# Variants of an antibody Fv modelled against human CHCHD7

The starting design was an antibody Fv that sat against a largely helical face of human coiled-coil-helix-coiled-coil-helix domain-containing protein 7 (CHCHD7).

Target sequence: MPSVTQRLRDPDINPCLSESDASTRCLDENNYDRERCSTYFLRYKNCRRFWNSIVMQRRKNGVKPFMPTAAERDEILRAVGNMPY

Starting design: VH: EVQLVESGAEVKKPGSSVKVSCKASGGTFSSYAISWVRQAPGQGPEWMGNIIPIFGPAKYAQKFQGRVTITADDFAGTVYMELSSLRSEDTAMYYCARDDWSKWYYFDVWGKGTTVTVSS VL: QSVLTQPPSVSAAPGQKVTISCSGSSSNIGSNYVNWYQQLPGTAPKLLIYDNNKRPSGIPDRFSGSKSGTSATLGITGLQTGDEANYYCGTWDRSEYNGVVFGGGTKLTVL

Here is the predicted structure of the unmutated complex.
Amino acid sequence: MPSVTQRLRDPDINPCLSESDASTRCLDENNYDRERCSTYFLRYKNCRRFWNSIVMQRRKNGVKPFMPTAAERDEILRAVGNMPY
Amino acid sequence: EVQLVESGAEVKKPGSSVKVSCKASGGTFSSYAISWVRQAPGQGPEWMGNIIPIFGPAKYAQKFQGRVTITADDFAGTVYMELSSLRSEDTAMYYCARDDWSKWYYFDVWGKGTTVTVSS
Amino acid sequence: QSVLTQPPSVSAAPGQKVTISCSGSSSNIGSNYVNWYQQLPGTAPKLLIYDNNKRPSGIPDRFSGSKSGTSATLGITGLQTGDEANYYCGTWDRSEYNGVVFGGGTKLTVL
Repeated sequence: MPSVTQRLRDPDINPCLSESDASTRCLDENNYDRERCSTYFLRYKNCRRFWNSIVMQRRKNGVKPFMPTAAERDEILRAVGNMPY
Repeated sequence: EVQLVESGAEVKKPGSSVKVSCKASGGTFSSYAISWVRQAPGQGPEWMGNIIPIFGPAKYAQKFQGRVTITADDFAGTVYMELSSLRSEDTAMYYCARDDWSKWYYFDVWGKGTTVTVSS
Repeated sequence: QSVLTQPPSVSAAPGQKVTISCSGSSSNIGSNYVNWYQQLPGTAPKLLIYDNNKRPSGIPDRFSGSKSGTSATLGITGLQTGDEANYYCGTWDRSEYNGVVFGGGTKLTVL
């Protein structure tokens, strides 16, 4: 079974990879000063919250896969208009 | 509220390794970092490192770099700490503790701890 | 030896006040928020004060914290026998430790 690190690099498990990478880079570049990275953390949290809400709606409606595919995620973001995270 | 539970006590010989688990109940790790903190008898706590399960990579205290490995299992809410090349000085109570990974480092929930004894 | 320095013990009578100091450096207390933990005999540490002076839910206001320069102080008023415990300060250190550091602890005795 892949490690949690390997699974979190799969965009169909974690659609927020660029936000995660930006957060980690900020920590590394700022000697782990979390306060200096709060904007990046907020973007990652908002990204995870947004896609988790979509997953919850799809679970409720029986739509599989529960995490939308890359194509479906692009469609959802276009329909929202403004970037939600 | 989330409870953290470490695996059972261990007695080990010098030079061996120990792997301790920490399970969360009643919640998820999505908002939390999990740290390992040890406390030798009569001493203050000593931070060993942490992992943020939804990011993945662990960070280690400089003193333990190269001897400690912290990993997380899937969405199971389980974190592991492995300490290698054990010495008698590693005899201590080992705790897992959590903090909000997006805020300053403070530990709002601690496990009950598990004893690791290193003796010949 | 601990990175943060605390007195090894303090004592006072029930109902009285005590303070516990925590001394560090510009790379830890001087730059970062300080937290305090209470450890009752035979138990795990419990968060008592966070972000220098804030109390978690359930911690009475007779526990207080403050920070000045590279030092922090835990104050306890209205001492009770149940307050007998070890008290630890903790914070982040941005120097060679580059991680969480703690004090060696202060044993409070209520006589």

Residues are numbered sequentially along each chain, and antibody residues are marked heavy or light. CDR-H3 gathered around target R34 and reached target F41, Y44 and K45 through heavy W101. CDR-H2 laid heavy F55 against target S20, S23 and Y44, while CDR-L3 met the target loop formed by N31, Y32 and D33.

All structures and binding outcomes here are predictions from modelled interfaces, not measurements. Each step made one change to the best design so far, called the reference, and was compared with it.

## 1. Heavy P53F

Heavy P53F probably lowered predicted affinity and was not kept. The CDR-H2 proline had only grazed target V4 and L8, and the phenylalanine variant could not be placed reliably. Proline restricts the backbone, so it may have mattered more for loop shape than for direct contact.

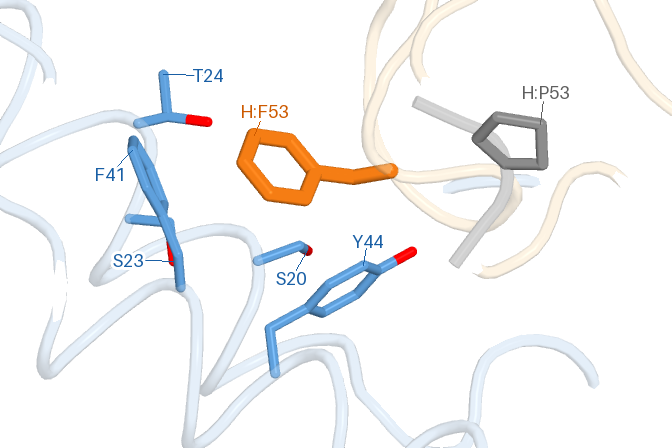
Heavy P53F, with the old binder laid onto the new pose, showing the old side chain in gray, the new one in orange and target S20, S23, T24, F41 and Y44 in blue. Dashes in these pictures mark polar contacts in a single prediction; the text follows the consensus of the predictions, so the two can differ.

## 2. Light N98T

With light N98T, the design probably ranked lower, and the starting design remained the reference. The CDR-L3 asparagine had formed a hydrogen bond with target N31. Threonine branches close to the backbone and may have fitted the loop poorly, but the model was too uncertain to show this.

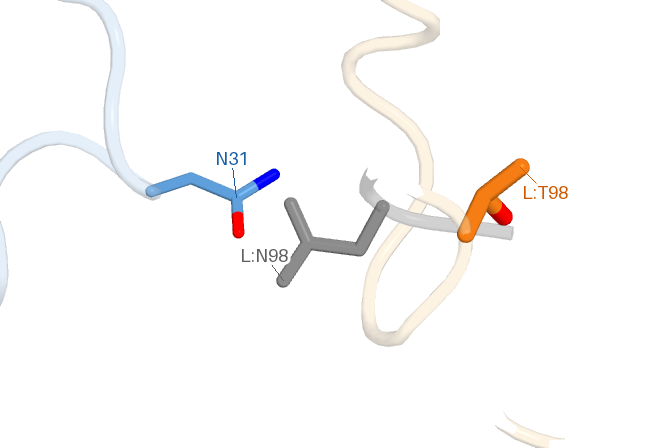
Light N98T beside target N31.

## 3. Light N98A

Light N98A was predicted to bind better and became the reference. Alanine gave up the hydrogen bond and only brushed target N31. Elsewhere, light R94 gained a salt bridge with target E35, and heavy P57 settled against target T24. The hydrogen bond therefore seemed dispensable, and its loss was unlikely to explain the threonine result. A smaller side chain may have let the surrounding loops seat more favorably.

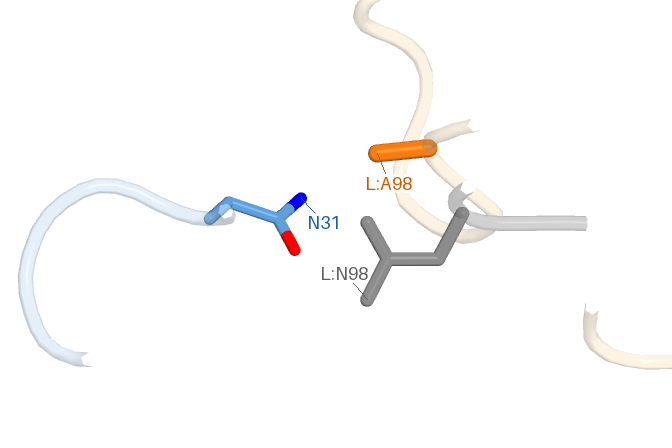
Light N98A beside target N31.

## 4. Heavy Y105F

Heavy Y105F made the modelled interaction far weaker and was discarded. This CDR-H3 tyrosine had rested against target R34 and formed hydrogen bonds with both R34 and the backbone of target Y32. Phenylalanine retains the ring and lacks only the hydroxyl, yet the variant had no dependable pose. That suggested the hydroxyl's hydrogen bonds helped anchor the loop.

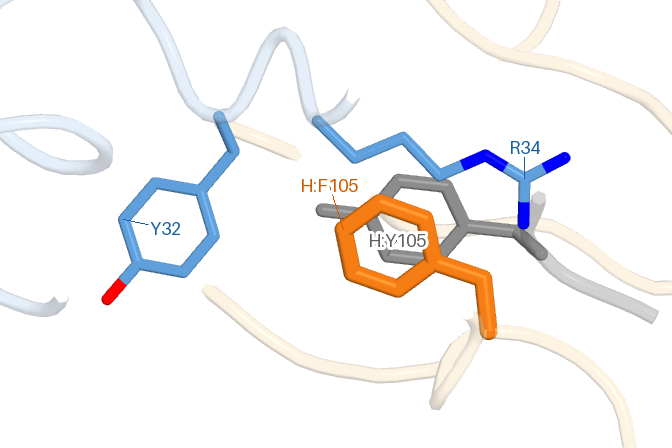
Heavy Y105F with target Y32 and R34.

## 5. Heavy D99Q

Predicted affinity was far lower after heavy D99Q, so the reference stood. The aspartate in CDR-H3 had made a salt bridge with target R34, which the longer, neutral glutamine cannot form. Loss of that charge pairing was the likely cause, although the variant's own contacts could not be established.

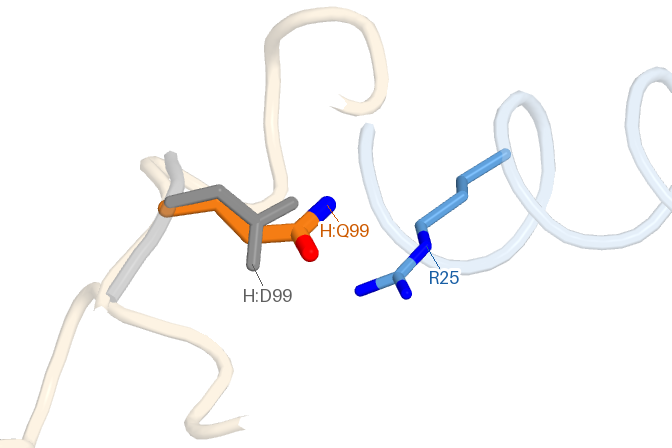
Heavy D99Q and target R25, with the old binder laid onto the new pose.

## 6. Heavy N50M

Heavy N50M outperformed the reference in silico and was carried forward alongside light N98A. Asparagine at this CDR-H2 position had made only marginal contact with target R34, whereas methionine lay against target Y32. A flexible, nonpolar side chain suits an aromatic ring, and it plausibly extended the cover that heavy K59 and light W92 already gave this tyrosine.

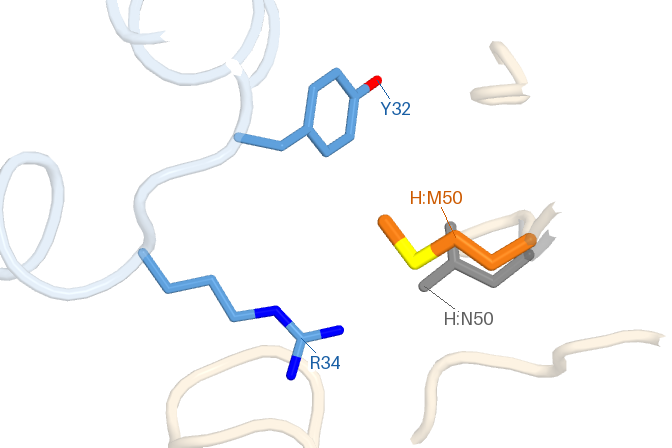
Heavy N50M with target Y32 and R34.

## 7. Heavy P57M

Heavy P57M ranked lower and was not adopted. The CDR-H2 proline had touched target T24, and methionine reached target L27 and Y32 as well. Heavy F55 also picked up target T24, and the backbone of heavy A58 formed a hydrogen bond with target Y32.

Framework contacts present in the reference were disturbed, however. Heavy D73 lost its contact with target V4 and its salt bridge with target R7, while heavy F75 moved from R7 to V4. These losses may have outweighed the added local packing.

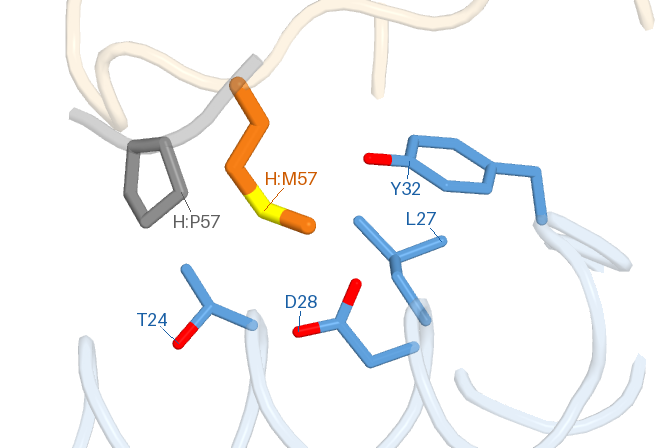
Heavy P57M with target T24, L27, D28 and Y32.

## 8. Heavy P57R

Heavy P57R left predicted affinity about the same, and the reference kept its proline. Arginine preserved the contact with target T24 and added a salt bridge with target D28. Heavy F55 again reached target T24, heavy F75 met target I13, and heavy W104 formed a hydrogen bond with target E35. Light R94, however, lost its salt bridge with that glutamate, so gains and losses may have roughly cancelled.

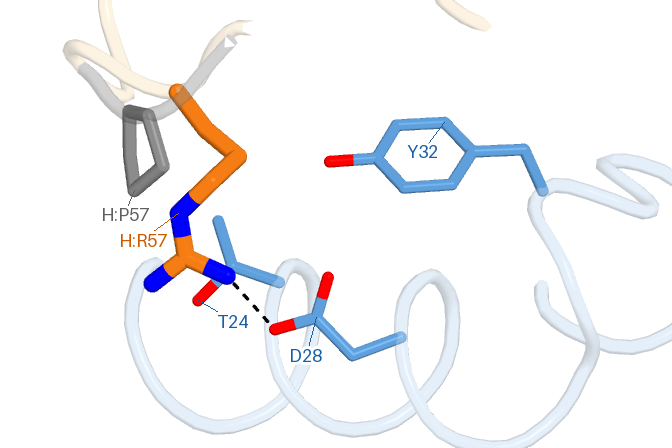
Heavy P57R with target T24, D28 and Y32.

## 9. Heavy W101T

The heavy W101T variant was predicted to bind far worse and was set aside. The CDR-H3 tryptophan had spread across target F41, Y44 and K45, and its backbone had formed a hydrogen bond with target R34. No reliable arrangement emerged with threonine, which was presumably too small to cover the aromatic rings and the lysine's hydrocarbon chain.

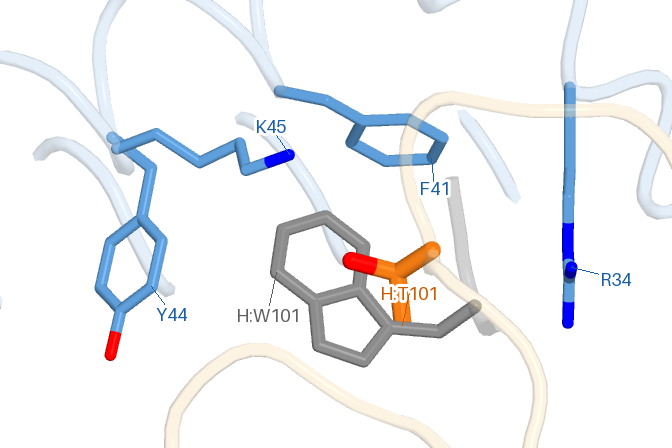
Heavy W101T with target R34, F41, Y44 and K45.

## 10. Heavy A33D

Heavy A33D ranked far below the reference and was dropped. The CDR-H1 alanine had sat just within reach of target R34. Although aspartate can pair with arginine, this complex could not be modelled with confidence. The added carboxylate may have crowded the site or repelled heavy D99, which already engaged that arginine, but the contacts did not settle the cause.

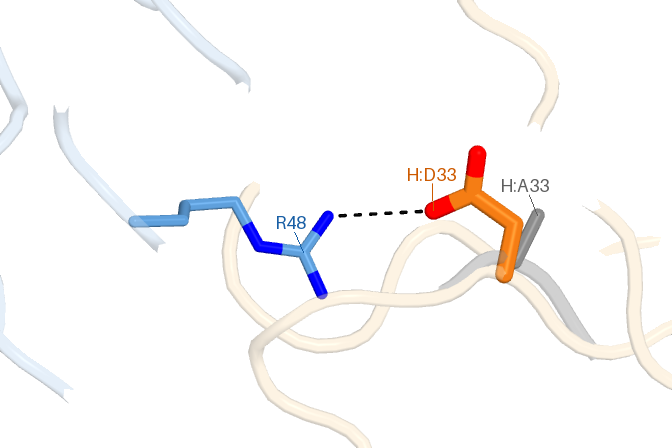
Heavy A33D and target R48, with the old binder laid onto the new pose.

## 11. Heavy P57K

Heavy P57K strengthened the modelled interaction and joined heavy N50M and light N98A in the reference. Lysine kept the proline's contact with target T24, lay against target Y32 and formed a salt bridge with target D28. Heavy F55 gained target T24, as it had with methionine and arginine, so that contact did not distinguish the variants. Lysine's advantage may have come from combining packing and charge pairing without sacrificing a salt bridge elsewhere.

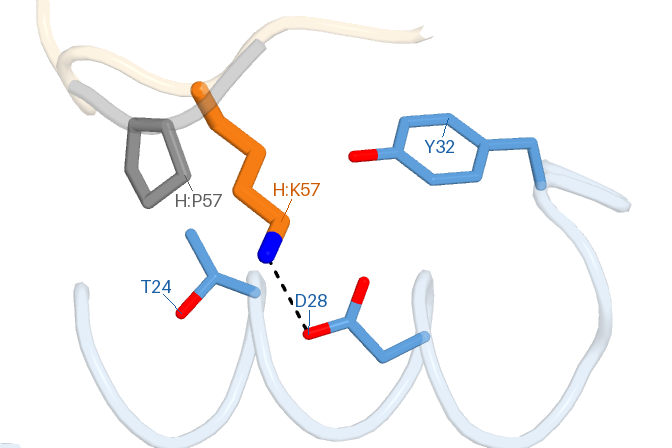
Heavy P57K with target T24, D28 and Y32.

## 12. Heavy F55I

Heavy F55I underperformed in silico and was not retained. The CDR-H2 phenylalanine had spanned target S20, S23, T24 and Y44, whereas isoleucine reached only Y44. Neighboring heavy I54 gained a backbone hydrogen bond to target Y44 and a contact with target R48. In CDR-H3, heavy W104 left target E35 and took over from heavy K103 in making a backbone hydrogen bond to target R34. These adjustments apparently did not make up for the surface the flat ring had covered.

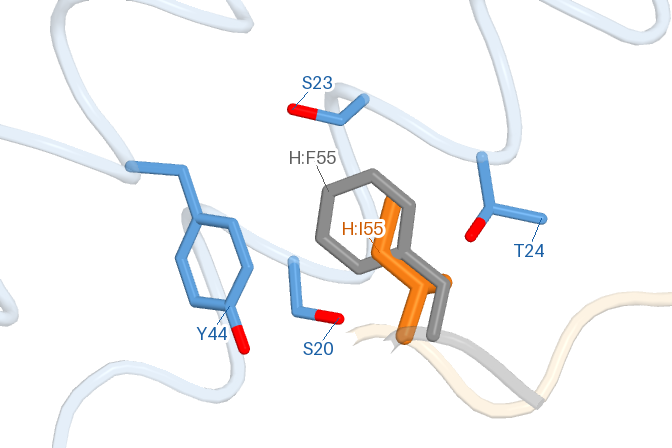
Heavy F55I with target S20, S23, T24 and Y44.

## 13. Heavy K59V

Predicted affinity fell with heavy K59V, leaving the reference unchanged. Both lysine and valine contacted target Y32 from this CDR-H2 position, so the direct contact did not explain the result. Heavy K57 lost target T24, heavy W104 lost target E35, and the backbone hydrogen bond to target R34 again passed from heavy K103 to W104. The short, branched valine may have altered how nearby residues sat.

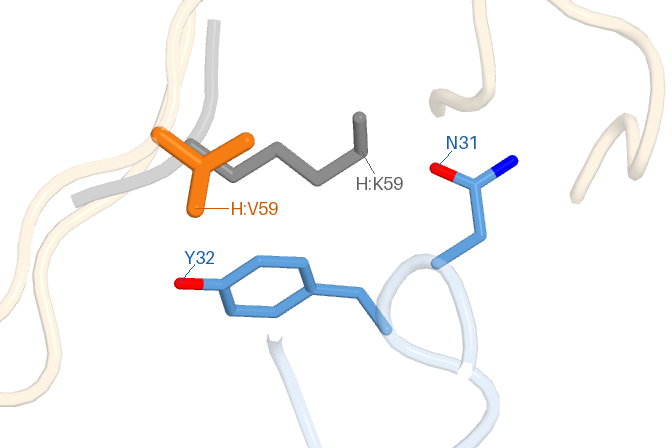
Heavy K59V with target N31 and Y32.

## 14. Heavy F55T

Heavy F55T was predicted to bind worse and was not kept. Threonine held target T24 but lost target S20, S23 and Y44, and the antibody shifted on the target. Heavy I54 moved from target Y44 to L8, heavy K57 left target Y32, and heavy D73 left target V4. In exchange, heavy S31 formed a hydrogen bond with target Y44 and heavy I52 met target T24. As with isoleucine, the smaller side chain seemed unable to bridge the patch that phenylalanine had occupied.

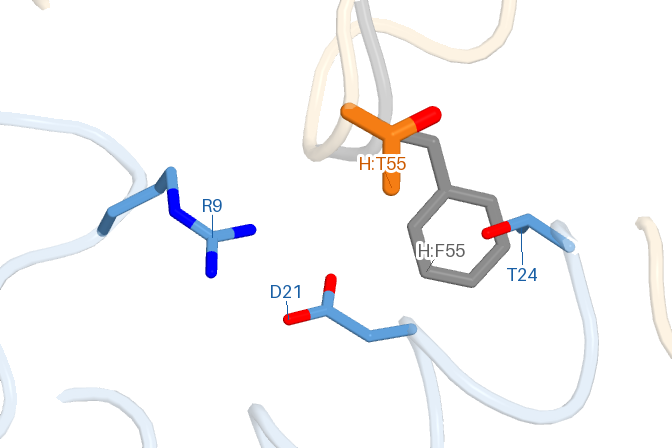
Heavy F55T and target R9, D21 and T24, with the old binder laid onto the new pose.

## The final design and what the target favors

The best design overall was the reference from step 11, carrying heavy N50M, heavy P57K and light N98A. It ranked far higher than the starting design, and its interface was predicted with confidence.

Final design: VH: EVQLVESGAEVKKPGSSVKVSCKASGGTFSSYAISWVRQAPGQGPEWMGMIIPIFGKAKYAQKFQGRVTITADDFAGTVYMELSSLRSEDTAMYYCARDDWSKWYYFDVWGKGTTVTVSS VL: QSVLTQPPSVSAAPGQKVTISCSGSSSNIGSNYVNWYQQLPGTAPKLLIYDNNKRPSGIPDRFSGSKSGTSATLGITGLQTGDEANYYCGTWDRSEYAGVVFGGGTKLTVL

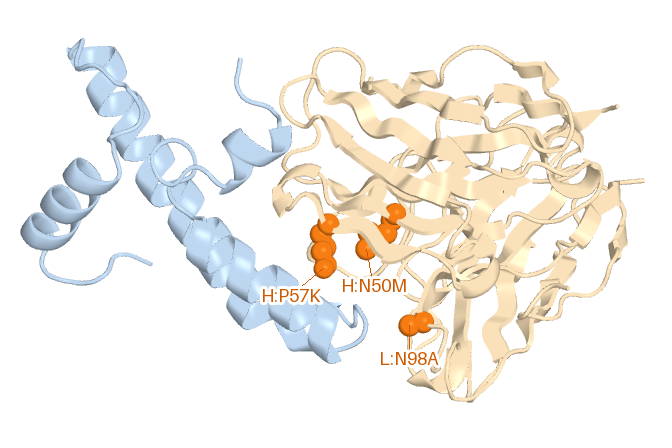
The whole final complex, with the target in pale blue, the binder in pale orange and the side chains of heavy M50, heavy K57 and light A98 as orange spheres.

The predictions favored a CDR-H3 organized around target R34, with an acidic side chain at heavy 99 and a hydroxyl-bearing ring at heavy 105. They also favored large aromatics on the helices: tryptophan at heavy 101 across target F41, Y44 and K45, and phenylalanine at heavy 55 across target S20, S23, T24 and Y44.

Around target Y32, the preferred side chains were long and flexible, namely methionine at heavy 50 and lysines at heavy 57 and 59, with heavy K57 also pairing with target D28. At light 98, a small alanine did better than asparagine or threonine. Light W92 against target Y32, and the salt bridges from light R94 to target D33 and from heavy D73 to target R7, were also part of the final interface but were not tested directly.

The predictions argued most strongly against removing the charge at heavy 99, the hydroxyl at heavy 105 or the bulk at heavy 101, and against placing aspartate at heavy 33. They also disfavored smaller, branched residues at heavy 55 and 59, and probably phenylalanine in place of heavy P53. At heavy 57, added contacts raised predicted affinity only when the salt bridges elsewhere were preserved.